Interviewer: The target is the enamine deaminase RidA from Alphaproteobacteria: MIRHHLKSADAQGLSAVRSSSIAVVNGTAHMTVIPPLPIRHDQTAAEQAAAIFQEIERRLESVGSSKSRIAHITIWLSHLMYFQEVTEVWNEWVDPANPPVRACAQVNLANKNLKVEMIVVADAS

The starting nanobody, numbered sequentially along its chain, is: EVQLLESGGGEVQPGGSLRLSCAASGFTVGESWMSWYRQAPGKQREWVSYIFRSGYTKYAESVKGRFTISRDNAKNTLYLQMSSLRAEDTAVYYCAKLPLSSSESENGGTLFVWGQGTLVTVKP

The predicted pose of the binder on its target:
């Protein structure tokens, strides 16, 4: 069974792309997260990562999950120069008893101000 | 209650030095992601420096090599050592405890905490 949670009316009004904020498939939650709009050119990658982590927790809570139940996070960076500062924020954020598996790579992102985007898979059963 | 109090600002000649202090209470500086920001008159607040829990530091390009962020965990205090000061460094400087993965600790959320700022004036 799959459930799709739609983005808020405000978020849909700011995006031309229709997509779910989170989808739950057989008790597994899937999401892709960017920083909240607007994404400012002067935001650091560390600030973007911190904003993404807050949004991850908010979405997980909405489906009865938590950061301790995350299985996998894929991190896309617009440039490898951001790797260390994003890793510092990650290490402060993760549940040290239940860290997710992690992949981190440089990727050409779809917004010129976007430095960090994350893909998350979590247990929501 | 989490509080931050900056001090050490003042007037200085170009090329001079100042050390800013940020006394913290209600949390442990050495276990937190701490930062300095500044805001010049008529401009947006801009990032100056980070120190992360691990001790890793990062600086804005405009201050790299001239400013040093540090902390004294015994005094629960954050510092910004500023040298080779220039007129464009004139600003109100703020220390900040940044939004964290500190999830449900005290308030169940992540909030930026700012001090009231300390003014640094570099004479033209």
């Amino acid at each position: 069974m799959i459930r799709h949670h739609l983005k808020s009316a405000d978020a849909q009004g700011l995006s031309a792309v229709r997509s779910s904020s989170i989808a739950v498939v057989n008790g597994t939650a899937h999401m892709t997260v960017i920083p909240p709009l607007p994404i400012r050119h002067d935001q650091t990658a560390a600030e973007q990562a911190a904003a993404i982590f807050q949004e991850i927790e908010r979405r997980l809570e909405s489906v009865g999950s938590s950061k301790s139940r995350i299985a996998h996070i894929t991190i896309w960076l617009s440039h490898l120069m951001y790797f260390q500062e994003v890793t510092e924020v990650w290490n402060e954020w993760v549940d040290p008893a239940n860290p997710p598996v992690r992949a981190c790579a440089q990727v050409n992102l779809a917004n010129k101000n976007l430095k960090v985007e994350m893909i998350v898979v979590a247990d929501a059963s | 209650e989490v509080q931050l109090l900056e001090s050490g600002g003042g007037e200085v000649q170009p090329g001079g030095s100042l050390r800013l202090s940020c006394a913290a209470s209600g949390f442990t500086v050495g276990e937190s992601w701490m930062s300095w920001y500044r805001q010049a008159p008529g401009k947006q607040r801009e990032w100056v420096s980070y120190i992360f829990r691990s001790g890793y530091t990062k600086y804005a390009e405009s201050v790299k090599g001239r400013f040093t962020i540090s902390r004294d965990n015994a005094k629960n205090t954050l510092y910004l050592q500023m040298s080779s000061l220039r007129a464009e460094d004139t600003a109100v400087y703020y220390c900040a405890k940044l939004p964290l993965s500190s999830s449900e600790s005290e308030n169940g959320g992540t909030l930026f905490v700012w001090g009231q700022g300390t003014l640094v004036t570099v004479k033209p």

Designer: Every structure and outcome here is a computational prediction, not a measurement.

Interviewer: Does S to P at position 102 of the nanobody do anything to binding at all?

Designer: Not really, it's predicted to be neutral. The serine, in CDR3, has no lasting contact with the target, while proline rests against the target's E57. That extra touch brings no apparent benefit, so the starting sequence remains the working design.

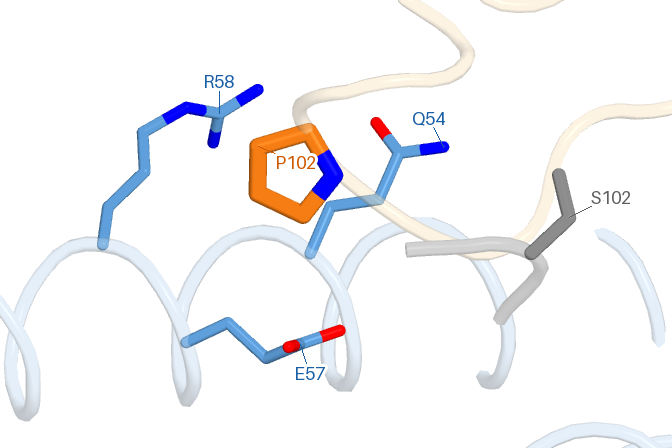
S to P at position 102, with the old binder overlaid on the new pose, the old side chain gray, the new one orange, and target residues Q54, E57 and R58 blue. In every panel, a dashed line is a polar contact in that particular model; the discussion ignores those that don't recur across predictions.

Interviewer: Can I order T to S at position 110 without worrying about losing binding?

Designer: Yes, binding is expected to hold steady. Neither residue at this CDR3 position engages the target consistently, so removing threonine's methyl group probably costs little. We keep T110.

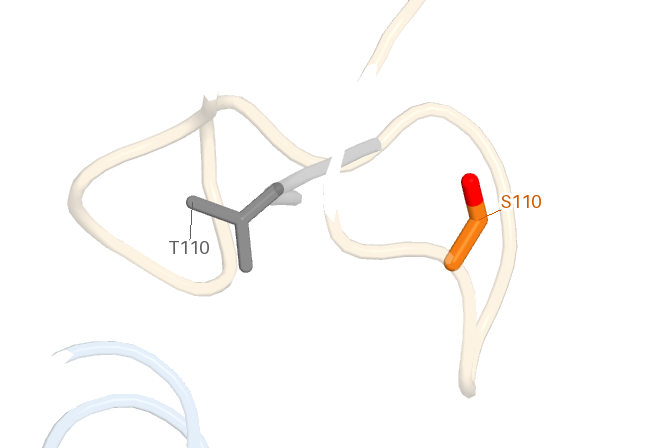
T to S at position 110, with the old binder overlaid on the new pose and no target residue near enough to draw.

Interviewer: Does F to K at position 52 help or hurt?

Designer: It hurts badly in the prediction. F52, in CDR2, lies against the target's E85 and E88, and with lysine the nanobody can't be placed reliably. A positive charge beside two glutamates sounds attractive, but glutamate also has a nonpolar stem, and a flat ring may cover those stems better. F52 stays.

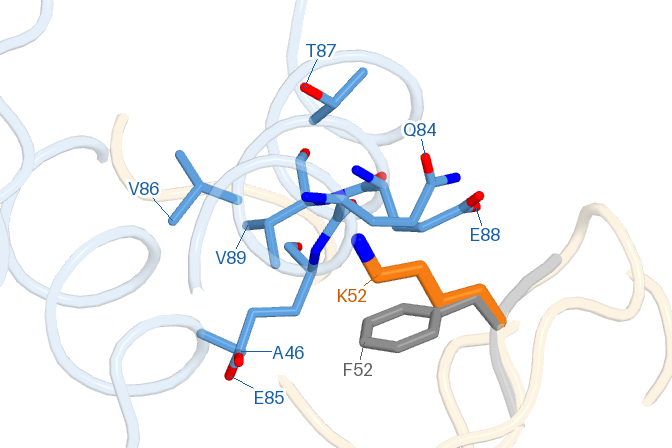
F to K at position 52, overlaid on the earlier pose, with target residues including A46, E85, E88 and V89.

Interviewer: Does F to Y at position 52 do anything to binding?

Designer: Yes, it greatly weakens predicted binding. Tyrosine adds only a hydroxyl to the ring that meets the target's E85 and E88, yet no dependable bound arrangement emerges. My inference is that the site has little room for an extra polar group. We keep phenylalanine.

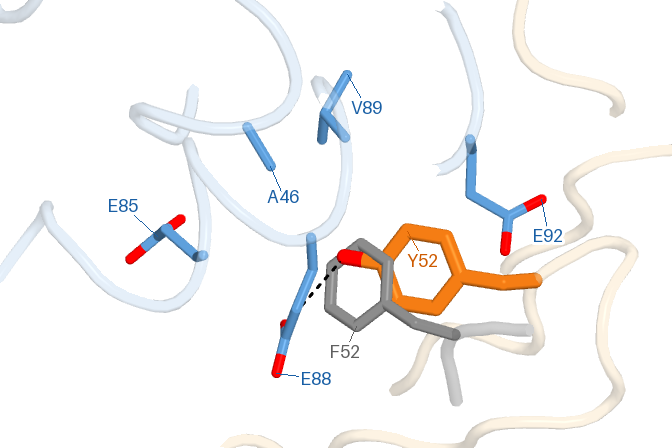
F to Y at position 52, with target residues A46, E85, E88, V89 and E92.

Interviewer: Can I order K to R at position 58 without losing binding?

Designer: Yes, predicted binding stays about level. Both side chains at this CDR2 position lean on the target's E85 and form a salt bridge with it. Either long, positive residue seems to serve, and the working design retains K58.

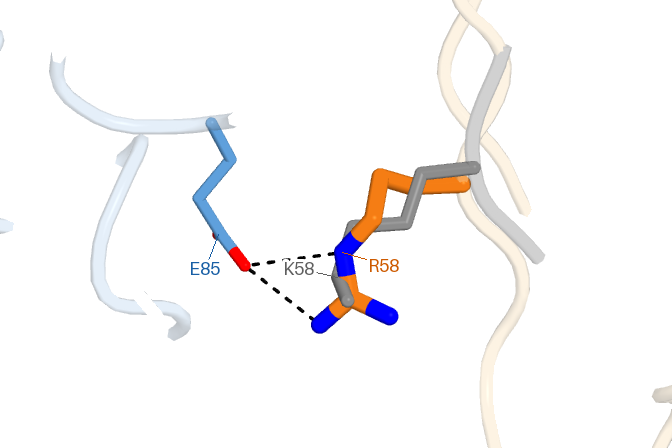
K to R at nanobody position 58, with target residue E85.

Interviewer: Does Y to W at position 56 help or hurt?

Designer: It's predicted to help a great deal. The CDR2 tyrosine covers the target's Q84 and E88, and tryptophan extends that coverage to E85. Over in CDR3, L111 also gains contact with the target's A51, and F112 with its E47. The broader ring plausibly fits this helical surface better and helps seat the whole nanobody. W56 joins the working design.

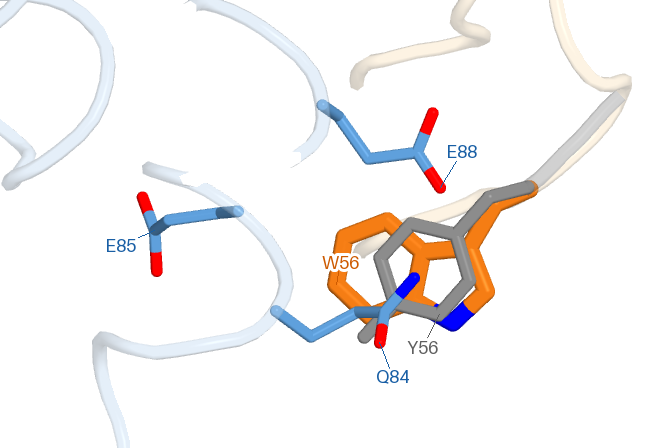
Y to W at position 56, with target residues Q84, E85 and E88.

Interviewer: Does S to D at position 54 affect binding at all?

Designer: Yes, modelled binding falls sharply. S54, in CDR2, makes a hydrogen bond to the target's E88, whereas the aspartate variant has no trustworthy placement. Charged aspartate can't donate that bond and would probably repel the glutamate. Serine stays.

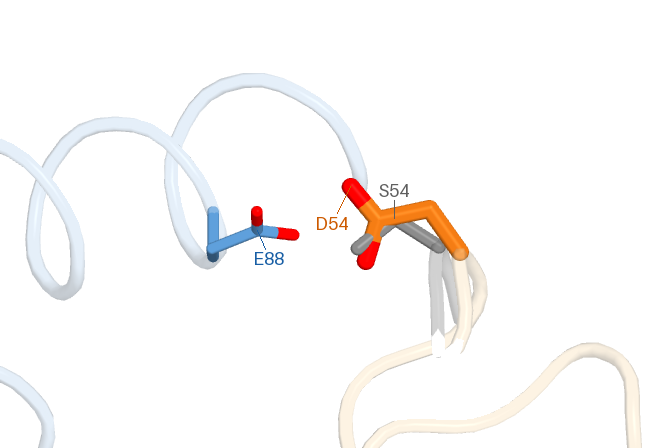
S to D at position 54, overlaid on the earlier pose, with target residue E88.

Interviewer: Can I order W to G at position 56 without worrying about binding?

Designer: No, binding is expected to drop steeply. Glycine removes the entire side chain spanning the target's Q84, E85 and E88, and it becomes unclear how the nanobody would sit. That fits the idea that this position needs a broad surface, so we keep W56.

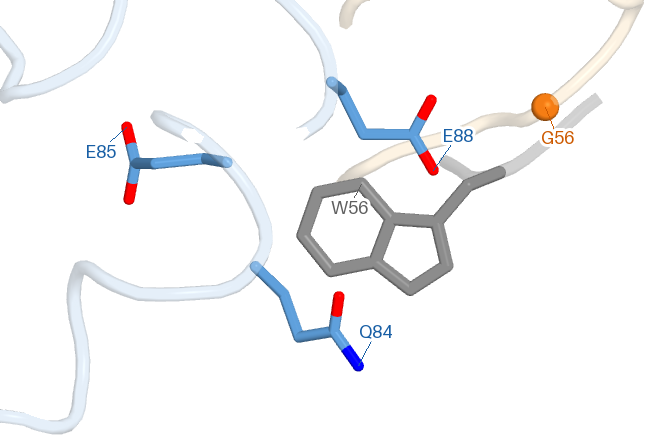
W to G at position 56, with target residues Q84, E85 and E88.

Interviewer: Does S to H at position 102 help or hurt?

Designer: Neither, according to the prediction. In the working design, S102 just grazes the target's E57 and E61. Histidine settles against the target's E57 and R58, with a backbone hydrogen bond to E57, but the nanobody's L111 loses contact with target A51. The gains and the loss may cancel, and S102 stays.

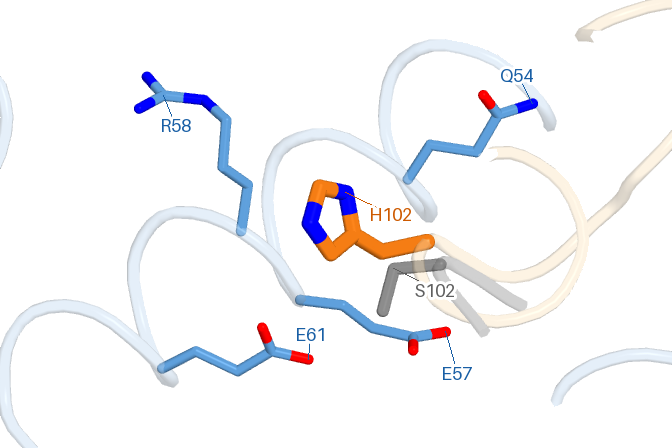
S to H at position 102, with target residues Q54, E57, R58 and E61.

Interviewer: Does P to L at position 99 do anything to binding?

Designer: Yes, it strengthens predicted binding. The CDR3 proline only brushes the target's Q54, while leucine makes a backbone hydrogen bond to it. Proline restricts the backbone and lacks an amide hydrogen, so the benefit may come from freeing the main chain more than from leucine's side chain. L99 is carried forward with W56.

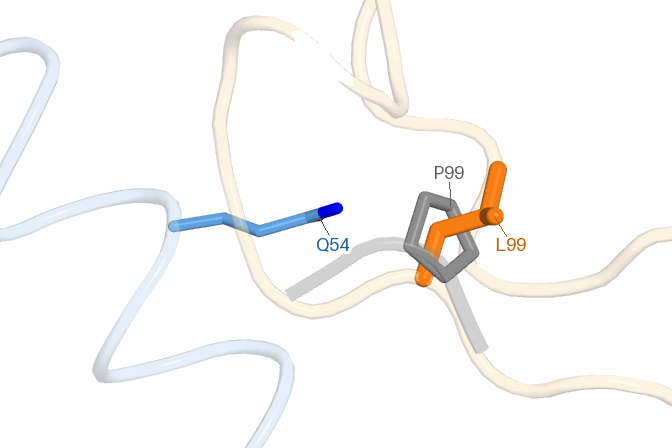
P to L at position 99, with target residue Q54.

Interviewer: Can I order S to Y at position 54 and count on keeping binding?

Designer: No, binding is predicted to drop. Serine's hydrogen bond to the target's E88 disappears, and tyrosine finds no stable partner. The nanobody's T110 gains a backbone hydrogen bond to target Q54, but that doesn't compensate. Tyrosine's hydroxyl probably sits too far out to replace serine's, so we keep S54.

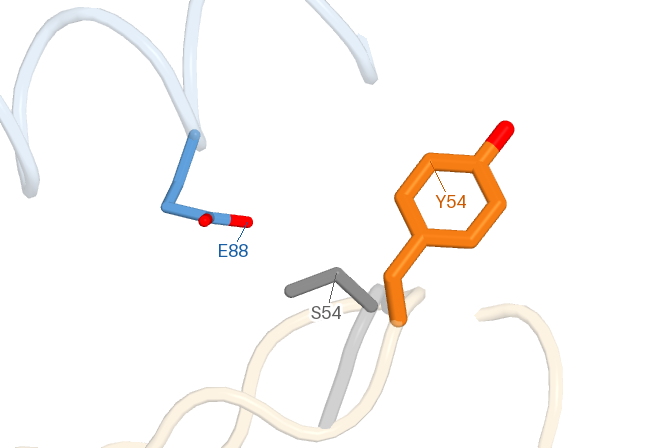
S to Y at nanobody position 54, with target residue E88.

Interviewer: Does S to R at position 102 help or hurt?

Designer: Neither, as modelled. Where serine hardly reaches the target, arginine lies along its Q54, E57 and R58 and forms a salt bridge with its E61. It also brings a positive charge close to the target's R58, which may offset the attraction. With proline and histidine neutral too, this side chain may simply matter little. S102 remains.

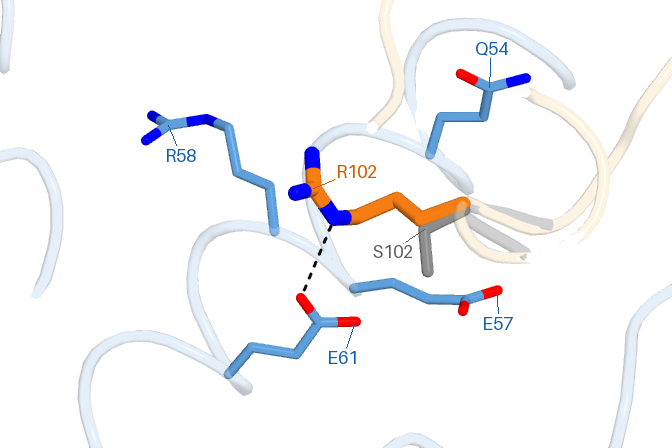
S to R at position 102, with target residues Q54, E57, R58 and E61.

Interviewer: Does F to M at position 52 make any difference to binding?

Designer: Yes, computed binding is much weaker, although methionine still meets the target's E85 and E88. Around it, the nanobody's Y50 switches its hydrogen bond from target T44 to E85, and its W33 and Y37 lose their packing against target A50 and E47, respectively. Its L98 and S102 gain contacts with target A46 and Q54. I infer that a flexible chain can't hold the interface as the rigid ring does. F52 stays.

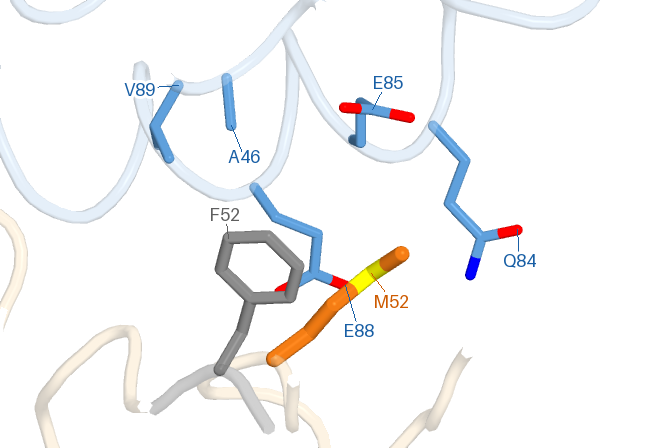
F to M at position 52, with target residues A46, Q84, E85, E88 and V89.

Interviewer: Can I order W to I at position 33 without worrying about losing binding?

Designer: Yes, binding is expected to improve. W33, in CDR1, touches the target's A46, A50 and V89 and has a backbone hydrogen bond to its E92. Isoleucine rests against just V89 and E92. Meanwhile the nanobody's R53 gains a salt bridge to target E92, its L98 reaches target A46, and its S102 reaches target Q54, though its Y37 no longer packs against target E47. The smaller side chain may let its neighbors move closer. I33 enters the working design.

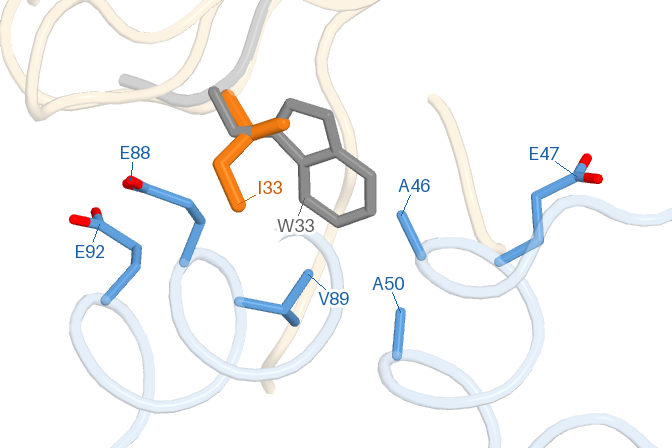
W to I at position 33, with target residues including A46, A50, V89 and E92.

Interviewer: Does T to L at position 110 help or hurt?

Designer: Neither, in the prediction. T110 now has a backbone hydrogen bond to the target's Q54, and leucine preserves it, as one might expect of a main-chain bond. The nanobody's S101 loses a hydrogen bond to target E57, and its S102 loses contact with target Q54, at no evident cost. We keep T110.

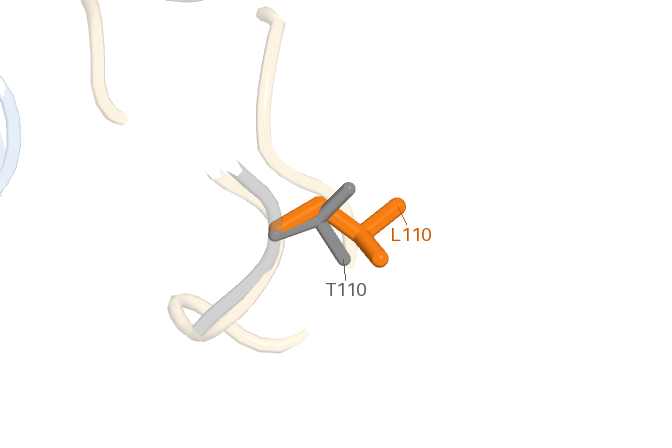
T to L at position 110, with no target residue near enough to draw.

Interviewer: Does F to R at position 52 do anything to binding at all?

Designer: Yes, it's predicted to weaken it severely. F52 sits against the target's E88 in the working design, and arginine leaves the bound arrangement uncertain. As with lysine, an opposite charge seems a poor substitute for the ring's shape. We retain F52.

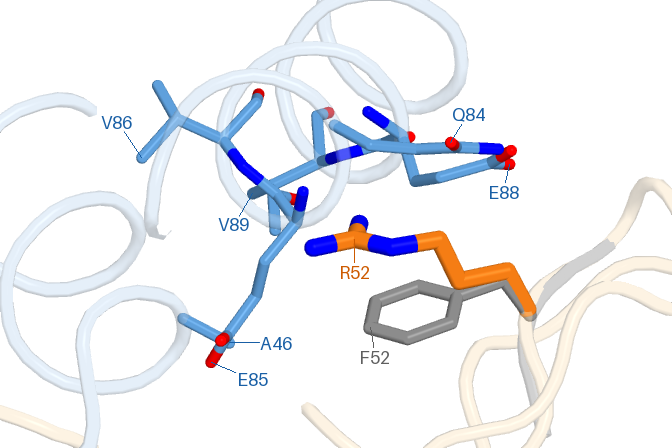
F to R at position 52, overlaid on the earlier pose, with target residues including A46, E85, E88 and V89.

Interviewer: Can I order L to Y at position 111 without losing binding?

Designer: Yes, modelled binding holds steady. This CDR3 leucine contacts the target's E47, A50 and A51. Tyrosine keeps E47 and A51 and trades A50 for Q54, while the nanobody's Y37 loses its hydrogen bond to target E47. Either bulky side chain appears to cover the patch adequately, and L111 stays.

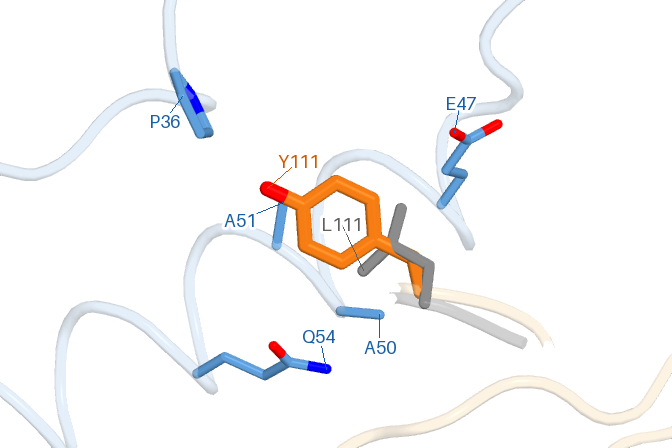
L to Y at position 111, with target residues P36, E47, A50, A51 and Q54.

Interviewer: Which design comes out best overall?

Designer: The one combining Y to W at position 56, P to L at position 99 and W to I at position 33. It is predicted to bind far better than the start, with a confidently modelled interface.

Its sequence is: EVQLLESGGGEVQPGGSLRLSCAASGFTVGESIMSWYRQAPGKQREWVSYIFRSGWTKYAESVKGRFTISRDNAKNTLYLQMSSLRAEDTAVYYCAKLLLSSSESENGGTLFVWGQGTLVTVKP

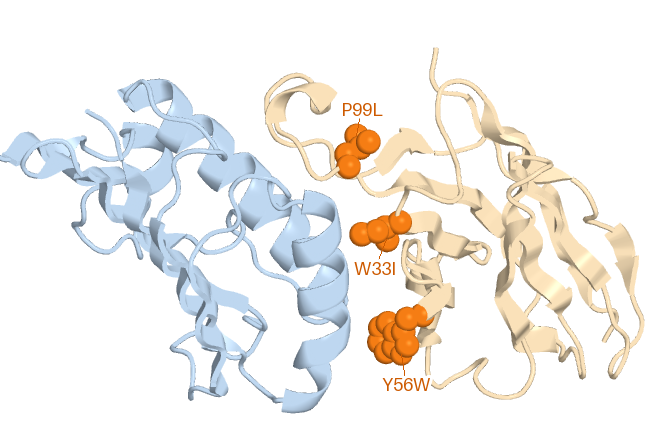
The whole final complex, with the target pale blue, the nanobody pale orange, and side chains that differ from the start as orange spheres.

Interviewer: So what does this target want from a binder?

Designer: Along the target's acidic stretch from E85 to E92, the predictions favor well-fitted CDR2 rings with polar partners beside them. That means phenylalanine at nanobody position 52, tryptophan at 56, and a small hydrogen-bond donor, serine, at 54. Lysine or arginine at 58 pairs with target E85, and the nanobody's R53 pairs with target E92. They also favor isoleucine over tryptophan at 33, and leucine over proline at 99.

In the final model, the nanobody's L98, L100, L111 and F112 supply nonpolar cover for the target's A46, E47, A50, A51, V89 and W93. Its Y37, W47 and Y50 hold the region from target T44 to E47, and CDR3 makes hydrogen bonds to target Q54, E57 and R58. Most of those nanobody positions aren't varied, so their individual importance is uncertain. Positions 102, 110 and 111 tolerate the mutations tried, and extra contacts there bring no predicted gain.

The predictions argue against replacing the nanobody's F52, even with tyrosine or a positive residue, against an acidic or bulky side chain at 54, and against stripping the ring from 56.